Student: The target is an SMI1/KNR4 family protein from Aeromonas: MDFAAFKQLVENVKDDHPIWFGVESDDTPNEAAIAEAEGKLGAKLPADYKDFIFEYGGGYFALANVFSLGKQSDWNLIDLNYKYDAIRNGHILVSENGLGDFYGFKVVNGVCEPKIYFYDHEIEAWQESPHNNLFNYLKRFALSN

The starting design is a 90-residue minibinder: GEDKIEEIERLMKQIETADDEGKQDLLKEAIKLMKEAYEEKAEKRGLDDSSYKFAEKMFELASKAAKDPSAYKDAIHFLEQMLDILGGDQ

Structure prediction before any mutation:
């Protein structure tokens, strides 16, 4: 799913399910916030993540969360990746399901791949997921279906 | 756990044929049981405050939807998604 299609889906879901957007998202960041995050995390973030965060802010997003660059956010990307550094194993955490499982980007040669990986709390290991990018992941868990 | 999941699934089938007043009562009960099932699994995993904050907000949205007949489909969808997540869906 590309960003143009994702934006259209979001508008359709807001029209059909306004209650799901009942919790306010974080403010959108600037380019300096992205550069700081990439520097501190030691990797380039995916284009899909940057597109999302610049448009929608992150934090709460419909029925899911997306770790954001809001310095006051409960789901600040940098803070949570430091907090859970022991489980990252070459990944950058970007979302959670509320049950202690995480979703993340795999880092290859200092660059995040766009595919979403799943960290299983019970197995304590990363696994592939069916989500080819952030937008496919959010379609499934934030925007339902 | 699994006893609560089976009861939630039973309630959701009853919701399909209930009138609006019946749907509201059944949705409230299903959300209550889902919250209990979530809390049982969350406690066994020893989750931190951030996970509980996220889940609490999501259950608040579902409870709000269950009070509004125009939003019952939203409450039903929330329950379906939570069943998938509790069942290990990725």
């Amino acid at each position: 799913m590309d960003f143009a299609a994702f934006k259209q889906l979001v508008e359709n879901v807001k029209d059909d399910h306004p209650i799901w957007f009942g919790v306010e998202s974080d403010d959108t960041p600037n380019e300096a916030a992205i550069a700081e995050a990439e520097g501190k995390l030691g990797a380039k973030l995916p284009a899909d993540y940057k597109d999302f965060i610049f448009e929608y802010g992150g934090g709460y997003f419909a029925l899911a969360n997306v770790f954001s660059l809001g310095k006051q956010s409960d789901w600040n990307l940098i803070d949570l990746n430091y907090k859970y550094d022991a489980i990252r194993n070459g990944h950058i955490l970007v979302s959670e399901n509320g049950l202690g499982d995480f979703y993340g980007f795999k880092v290859v040669n200092g660059v995040c791949e766009p595919k979403i990986y799943f960290y299983d709390h019970e197995i304590e290991a990363w696994q592939e997921s069916p989500h080819n990018n952030l937008f496919n992941y959010l379609k499934r868990f934030a925007l339902s279906n | 756990g699994e006893d609560k999941i089976e009861e939630i699934e039973r309630l959701m089938k009853q919701i399909e044929t209930a009138d609006d007043e019946g749907k509201q009562d059944l949705l409230k009960e299903a959300i209550k049981l889902m919250k209990e099932a979530y809390e049982e699994k969350a406690e066994k995993r020893g989750l931190d405050d951030s996970s509980y904050k996220f889940a609490e907000k999501m259950f608040e949205l579902a409870s709000k939807a269950a009070k509004d007949p125009s939003a019952y489909k939203d409450a039903i969808h929330f329950l379906e998604q939570m069943l998938d997540i509790l069942g290990g869906d990725q």

Where do they meet?

Tutor: Binder helix 2 and the following loop lie against the target loop containing G98 and L99. Helix 3 runs past target W75, Y60 and W20, helix 4 reaches from target H17 to F141, and the tail sits by target F118. Every structure and binding outcome here is computed from modelled complexes, not measured. Each round makes substitutions in the parent, the best design so far.

Student: Can the K41R and F54L variant out-bind the starting design?

Tutor: No, it is predicted to fall short. R41 rests on target L99 just as K41 does. But F54, in helix 3, touches target Y60, L63, A64, N65, W75 and N97, whereas leucine reaches only W75. Losing the broad ring is the likelier cause, though the substitutions come together.

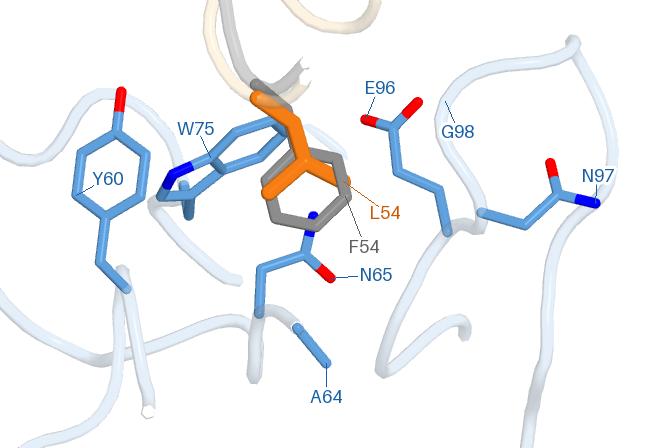
F54L beside target Y60, W75 and N97, with the old side chain gray, the new one orange and target residues blue. These views use one predicted model apiece and draw its polar contacts as dashes; only those that persist from model to model count as bonds in the text.

Student: How does Q90H alter the interaction?

Tutor: The predicted interaction is enhanced. At the binder's tip, glutamine packs against target F118, while histidine also lies against Y103 and S129, keeping hydrogen bonds to Q127 and H131. A flat, polar ring plausibly suits this partly aromatic patch. This variant becomes the parent.

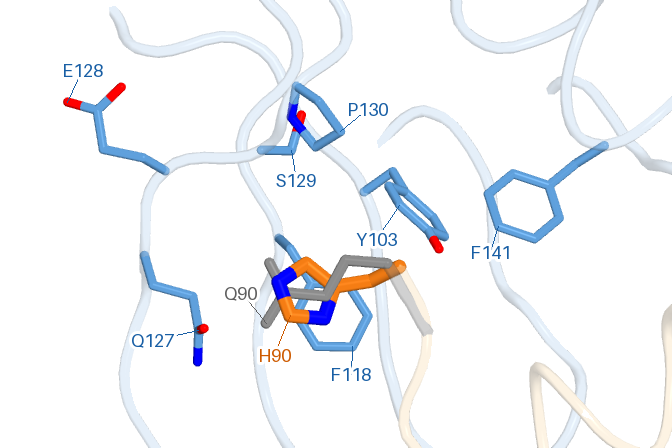
Q90H with target Y103, F118, Q127 and S129.

Student: Is it true that S50V with H77I would leave binding unaffected?

Tutor: No, predicted binding rises. At the start of helix 3, S50 hydrogen-bonds to target K83; valine instead nestles against W75, L80 and K83. In helix 4, I77 gives up histidine's contacts with target S144 but stays on W20. Both put hydrocarbon against tryptophan, so either could be helping. Both join H90 in the new parent.

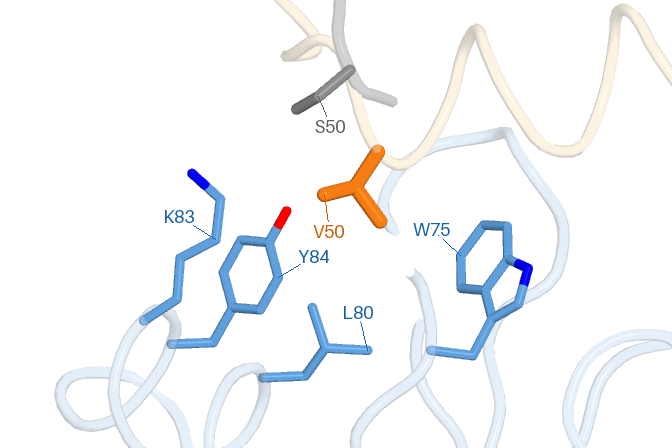
S50V with target W75, L80, K83 and Y84.

Student: Is the Y38E and K41R variant expected to keep, gain or lose binding?

Tutor: It is likely to lose a great deal. Y38, in helix 2, covers target G98 and L99 and hydrogen-bonds to the G98 backbone; glutamate makes no steady contact. R41 moves from L99 to bond with G98, but binder R45 loses its links to target L99 and D101. The parent stays.

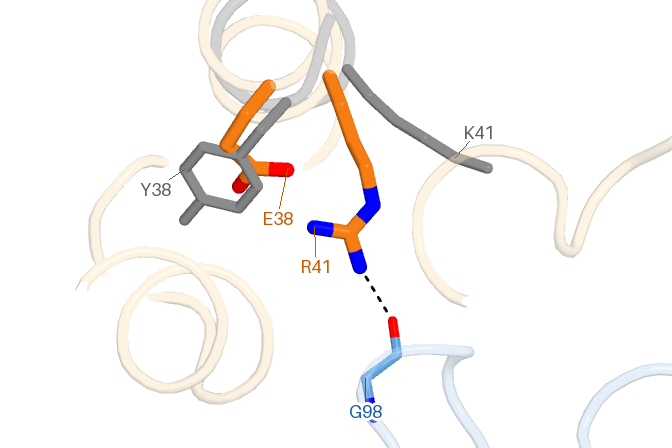
Y38E and K41R near target G98, with the old binder laid onto the new pose.

Student: Does L61F with F78A damage binding?

Tutor: It doesn't; predicted binding is stable. In helix 3, F61 trades leucine's contacts with target G22 and V23 for I19, retaining W20. Binder position 78 has no steady target contact either way. Binder Y38 also lets go of target G98, perhaps offset by new bonds from binder S51 to target Y84. A tie leaves the parent in place.

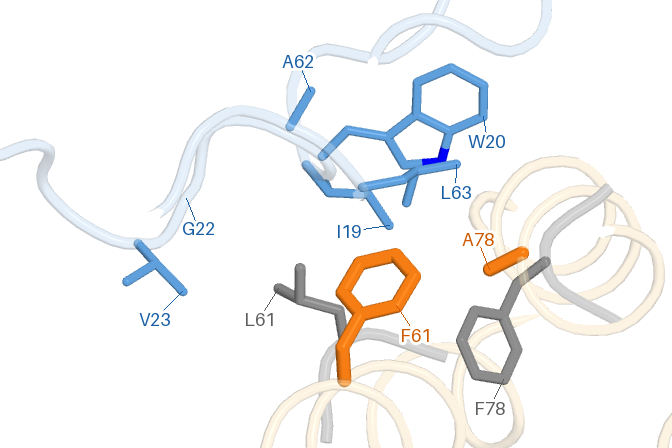
L61F and F78A, with target I19, W20, G22 and V23.

Student: Can L47Y with K73S beat the parent?

Tutor: No, the prediction is weaker. L47, in the loop after helix 2, fits against target L99 and G100; the bulkier tyrosine meets G98 instead, and binder Y38 loses its bond there. Meanwhile, S73 only grazes target H17, which lysine leans on. Either change could be responsible.

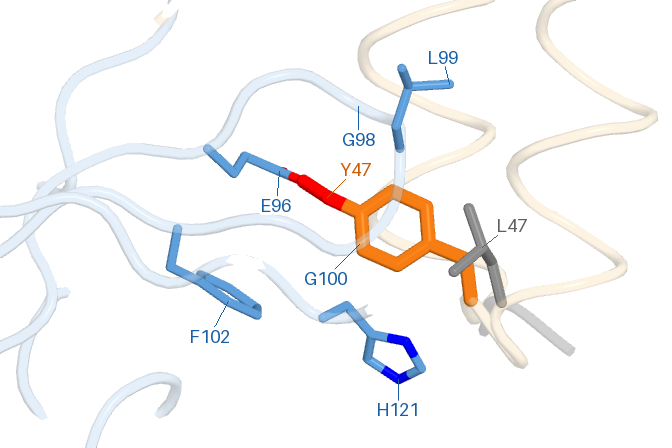
L47Y with target G98, L99 and G100.

Student: What does Y38E alone do to the interaction?

Tutor: It greatly diminishes it in the model. Position 38 again loses target G98 and L99, the binder shifts, and its K41 and R45 lose their hold on L99. So Y38E does harm without K41R. Glutamate cannot donate tyrosine's hydrogen bond, and its charge may be unwelcome beside a loop flanked by target E96 and D101.

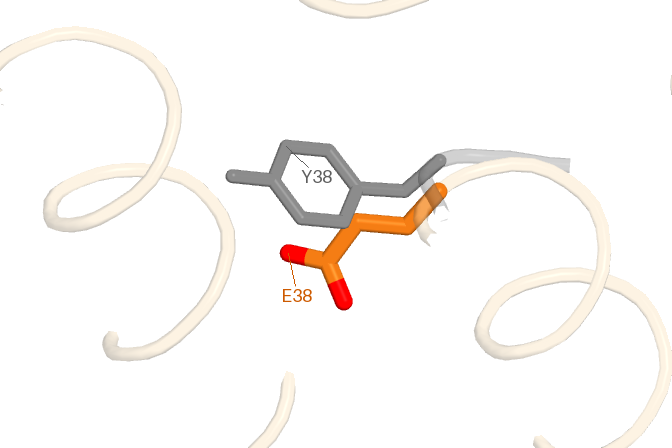
Y38E, with the old binder laid onto the new pose and no target residue close enough to draw.

Student: Would K53R with Q81L leave binding unaffected?

Tutor: Yes, essentially, by prediction. R53 preserves the salt bridge from helix 3 to the target's D74 and adds contact with W75. In helix 4, L81 gives up glutamine's hydrogen bonds to target R140, F141 and S144 but packs against L63 and F141. Nonpolar contact may compensate for the lost bonds.

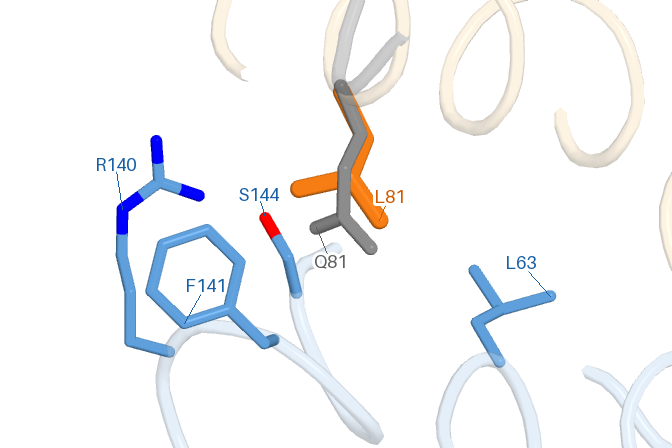
Q81L with target L63, R140, F141 and S144.

Student: Should K35R keep, gain or lose binding?

Tutor: It is likely to keep it. Neither side chain at this helix 2 position steadily touches the target, and the charge is unchanged.

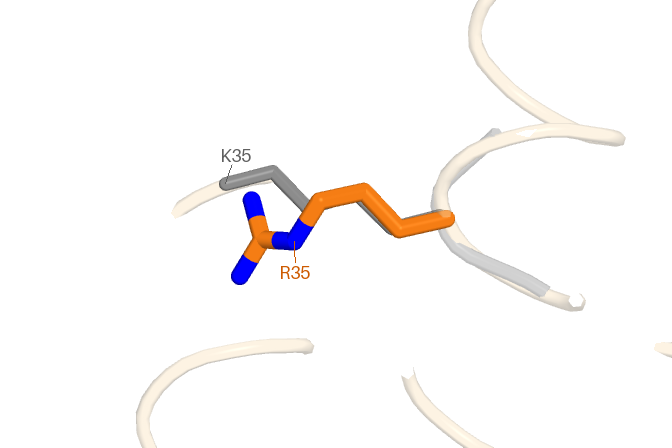
K35R, with no target residue close enough to draw.

Student: Assess whether L61I with D74E damages binding.

Tutor: It doesn't; modelled binding holds. I61 retains target V23 but loses W20 and G22. The binder's E74, in helix 4, keeps aspartate's hydrogen bond to target H17 and its packing on I19 and W20. This edge appears to accept some reshaping.

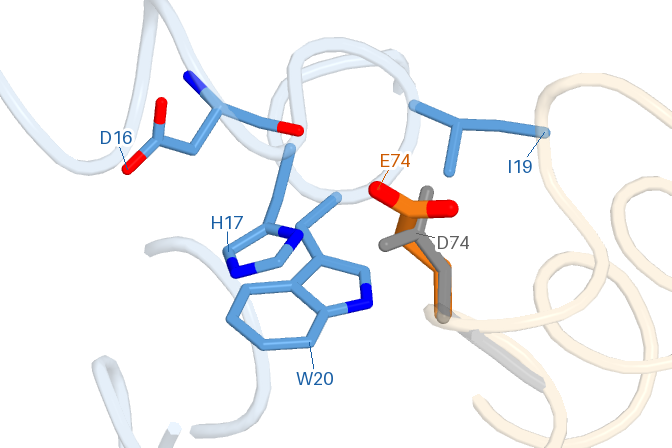
Binder D74E with target H17, I19 and W20.

Student: Can Y38Q with D74S out-bind the parent?

Tutor: No, they are predicted to tie. Q38 loses the ring's packing but still hydrogen-bonds to the target G98 backbone. Binder S74 likewise keeps the bond to target H17, without a charge. Glutamine resembles glutamate in size, so the contrast with Y38E suggests that a neutral hydrogen-bond donor matters more at 38 than a ring.

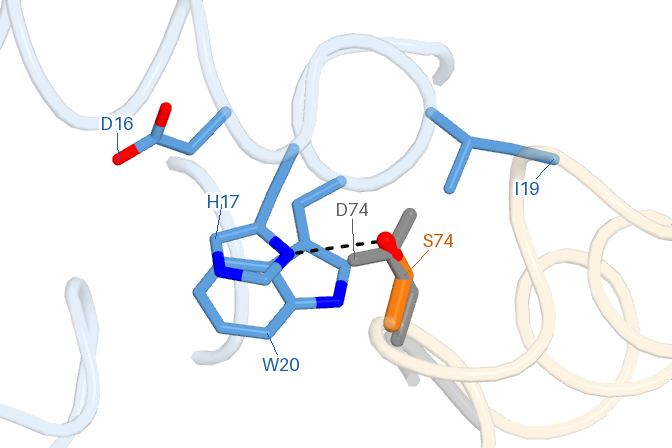
Binder D74S with target H17, I19 and W20.

Student: How do F54Y and K57L alter the interaction?

Tutor: The predicted interaction is sharply diminished. Y54 gains a hydrogen bond to the target L63 backbone but loses Y60, N65 and E96, and helix 2 sheds contacts too. L57 touches target V23 and Y60, as lysine does. The added hydroxyl may force the ring out of its seat, although losing K57's charge could also contribute.

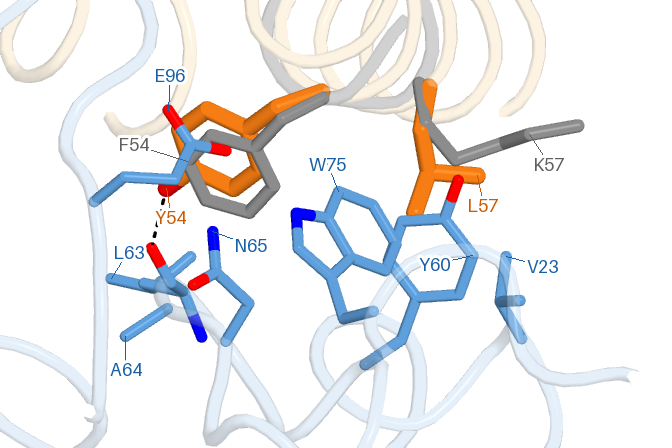
F54Y and K57L with target V23, Y60, L63 and W75.

Student: Is it true that K53R alone leaves binding unaffected?

Tutor: Yes, the prediction is essentially unchanged. Both positive side chains form the salt bridge with target D74. That suggests Q81L, its earlier companion, is also close to neutral.

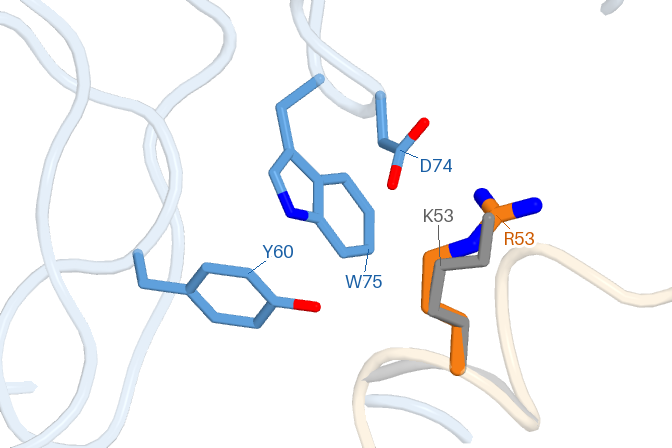
K53R with target Y60, D74 and W75.

Student: Is R45H with H90I expected to keep, gain or lose binding?

Tutor: It is likely to lose binding. From helix 2, R45 forms salt bridges with target D101 and E122 and bonds to the L99 backbone. Histidine, shorter and mostly uncharged, reaches only H121 and E122, with no salt bridge. I90 retains target F118 but loses Y103, S129 and H131. Both sites give up contacts, so the cost cannot be assigned to one.

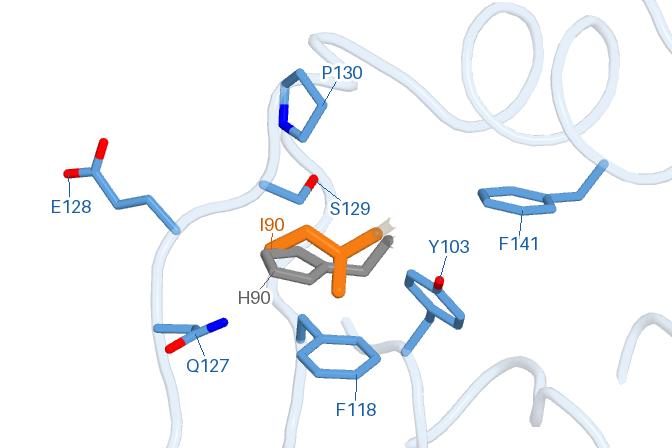
H90I with target Y103, F118 and S129.

Student: Does D48I damage binding?

Tutor: It does; predicted binding suffers. In the loop before helix 3, D48 forms a salt bridge with target K83 and a hydrogen bond with Y84. Isoleucine can make neither and has no steady contact, while binder Y38 also slips off target G98. The aspartate probably helps hold this region in place.

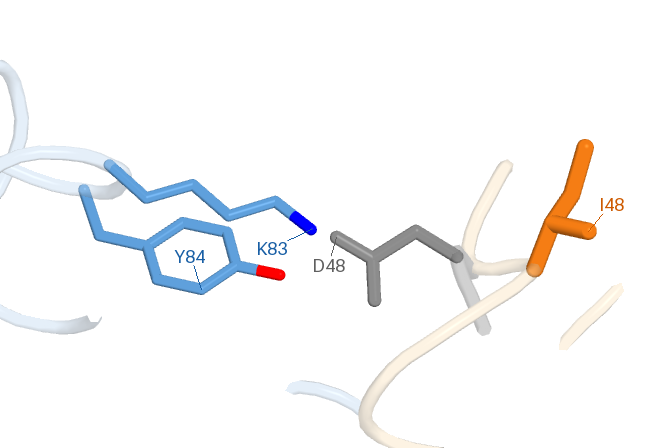
D48I with target K83 and Y84.

Student: Can D89I out-bind the parent?

Tutor: No, it ties in the model. The salt bridge from the binder's tail to target R140 goes, and isoleucine merely brushes Y103, R140 and F141. Binder D84 also pairs with R140, which may make this bridge dispensable.

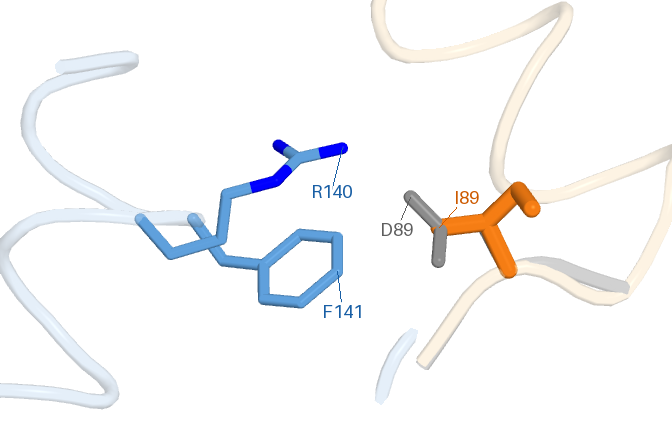
D89I with target R140 and F141.

Student: What does A65V do to the interaction?

Tutor: The computed interaction is diminished. Both residues pack from helix 3 against target I19, so the local contact doesn't explain it. Elsewhere, binder Y38 loses target G98 and binder K73 loses target H17. Perhaps the branched valine nudges the helices out of position.

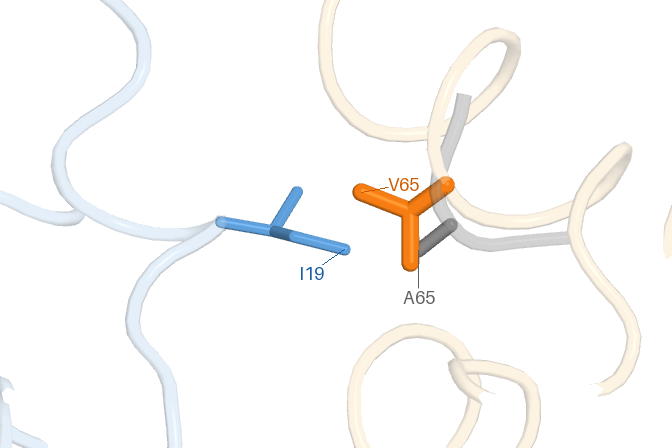
A65V with target I19.

Student: Would A71Y leave binding unaffected?

Tutor: Yes, predicted binding is about the same. In the loop before helix 4, alanine hardly reaches target I19, whereas tyrosine lies against P18 and I19. Binder A65 loses I19, however, so one contact may simply replace another.

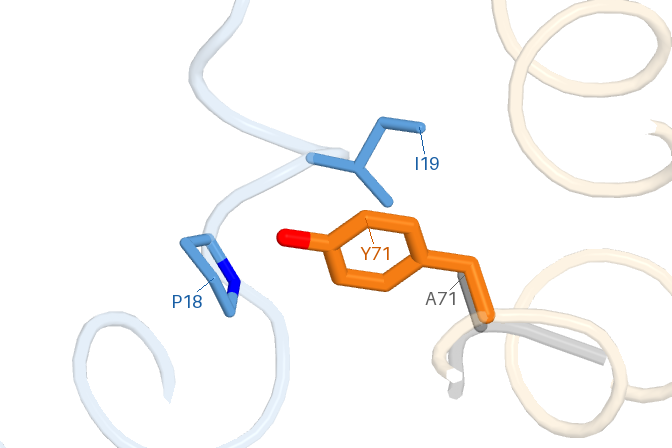
A71Y with target P18 and I19.

Student: Which design is best overall?

Tutor: The one carrying S50V, H77I and Q90H. It is predicted to bind better than the start, with a confidently modelled interface: GEDKIEEIERLMKQIETADDEGKQDLLKEAIKLMKEAYEEKAEKRGLDDVSYKFAEKMFELASKAAKDPSAYKDAIIFLEQMLDILGGDH

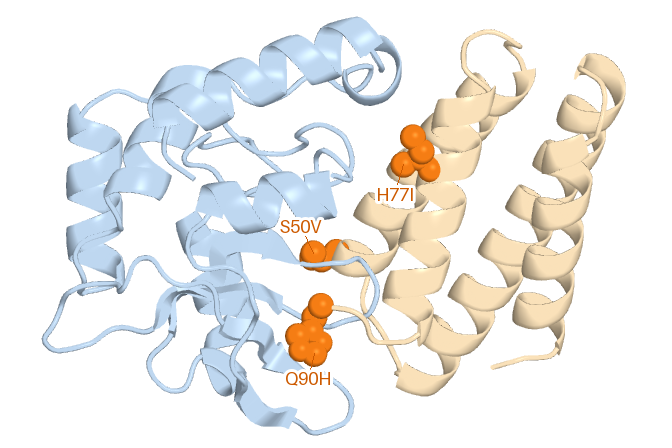
The final complex, with the target pale blue, the binder pale orange and the side chains that differ from the start as orange spheres.

Student: What does this target want from a binder?

Tutor: Around the target's G98 loop, the predictions favor a neutral hydrogen-bond donor at binder position 38, tyrosine or glutamine. Next door, they favor aspartate at 48, facing target K83 and Y84, and at the tip, histidine at 90 against target Y103 and F118.

On evidence from paired substitutions, they also favor phenylalanine at 54 between target Y60 and W75, arginine at 45 for target D101 and E122, leucine at 47 on target L99, and nonpolar V50 and I77 against the target's tryptophans. Binder positions 35, 53, 61, 71, 74, 78, 81 and 89 tolerate the changes tried, without predicted gain.

The predictions argue against glutamate at 38, isoleucine at 48 and valine in place of the small alanine at 65, and suggest caution about shrinking the ring at 54 or adding a hydroxyl to it.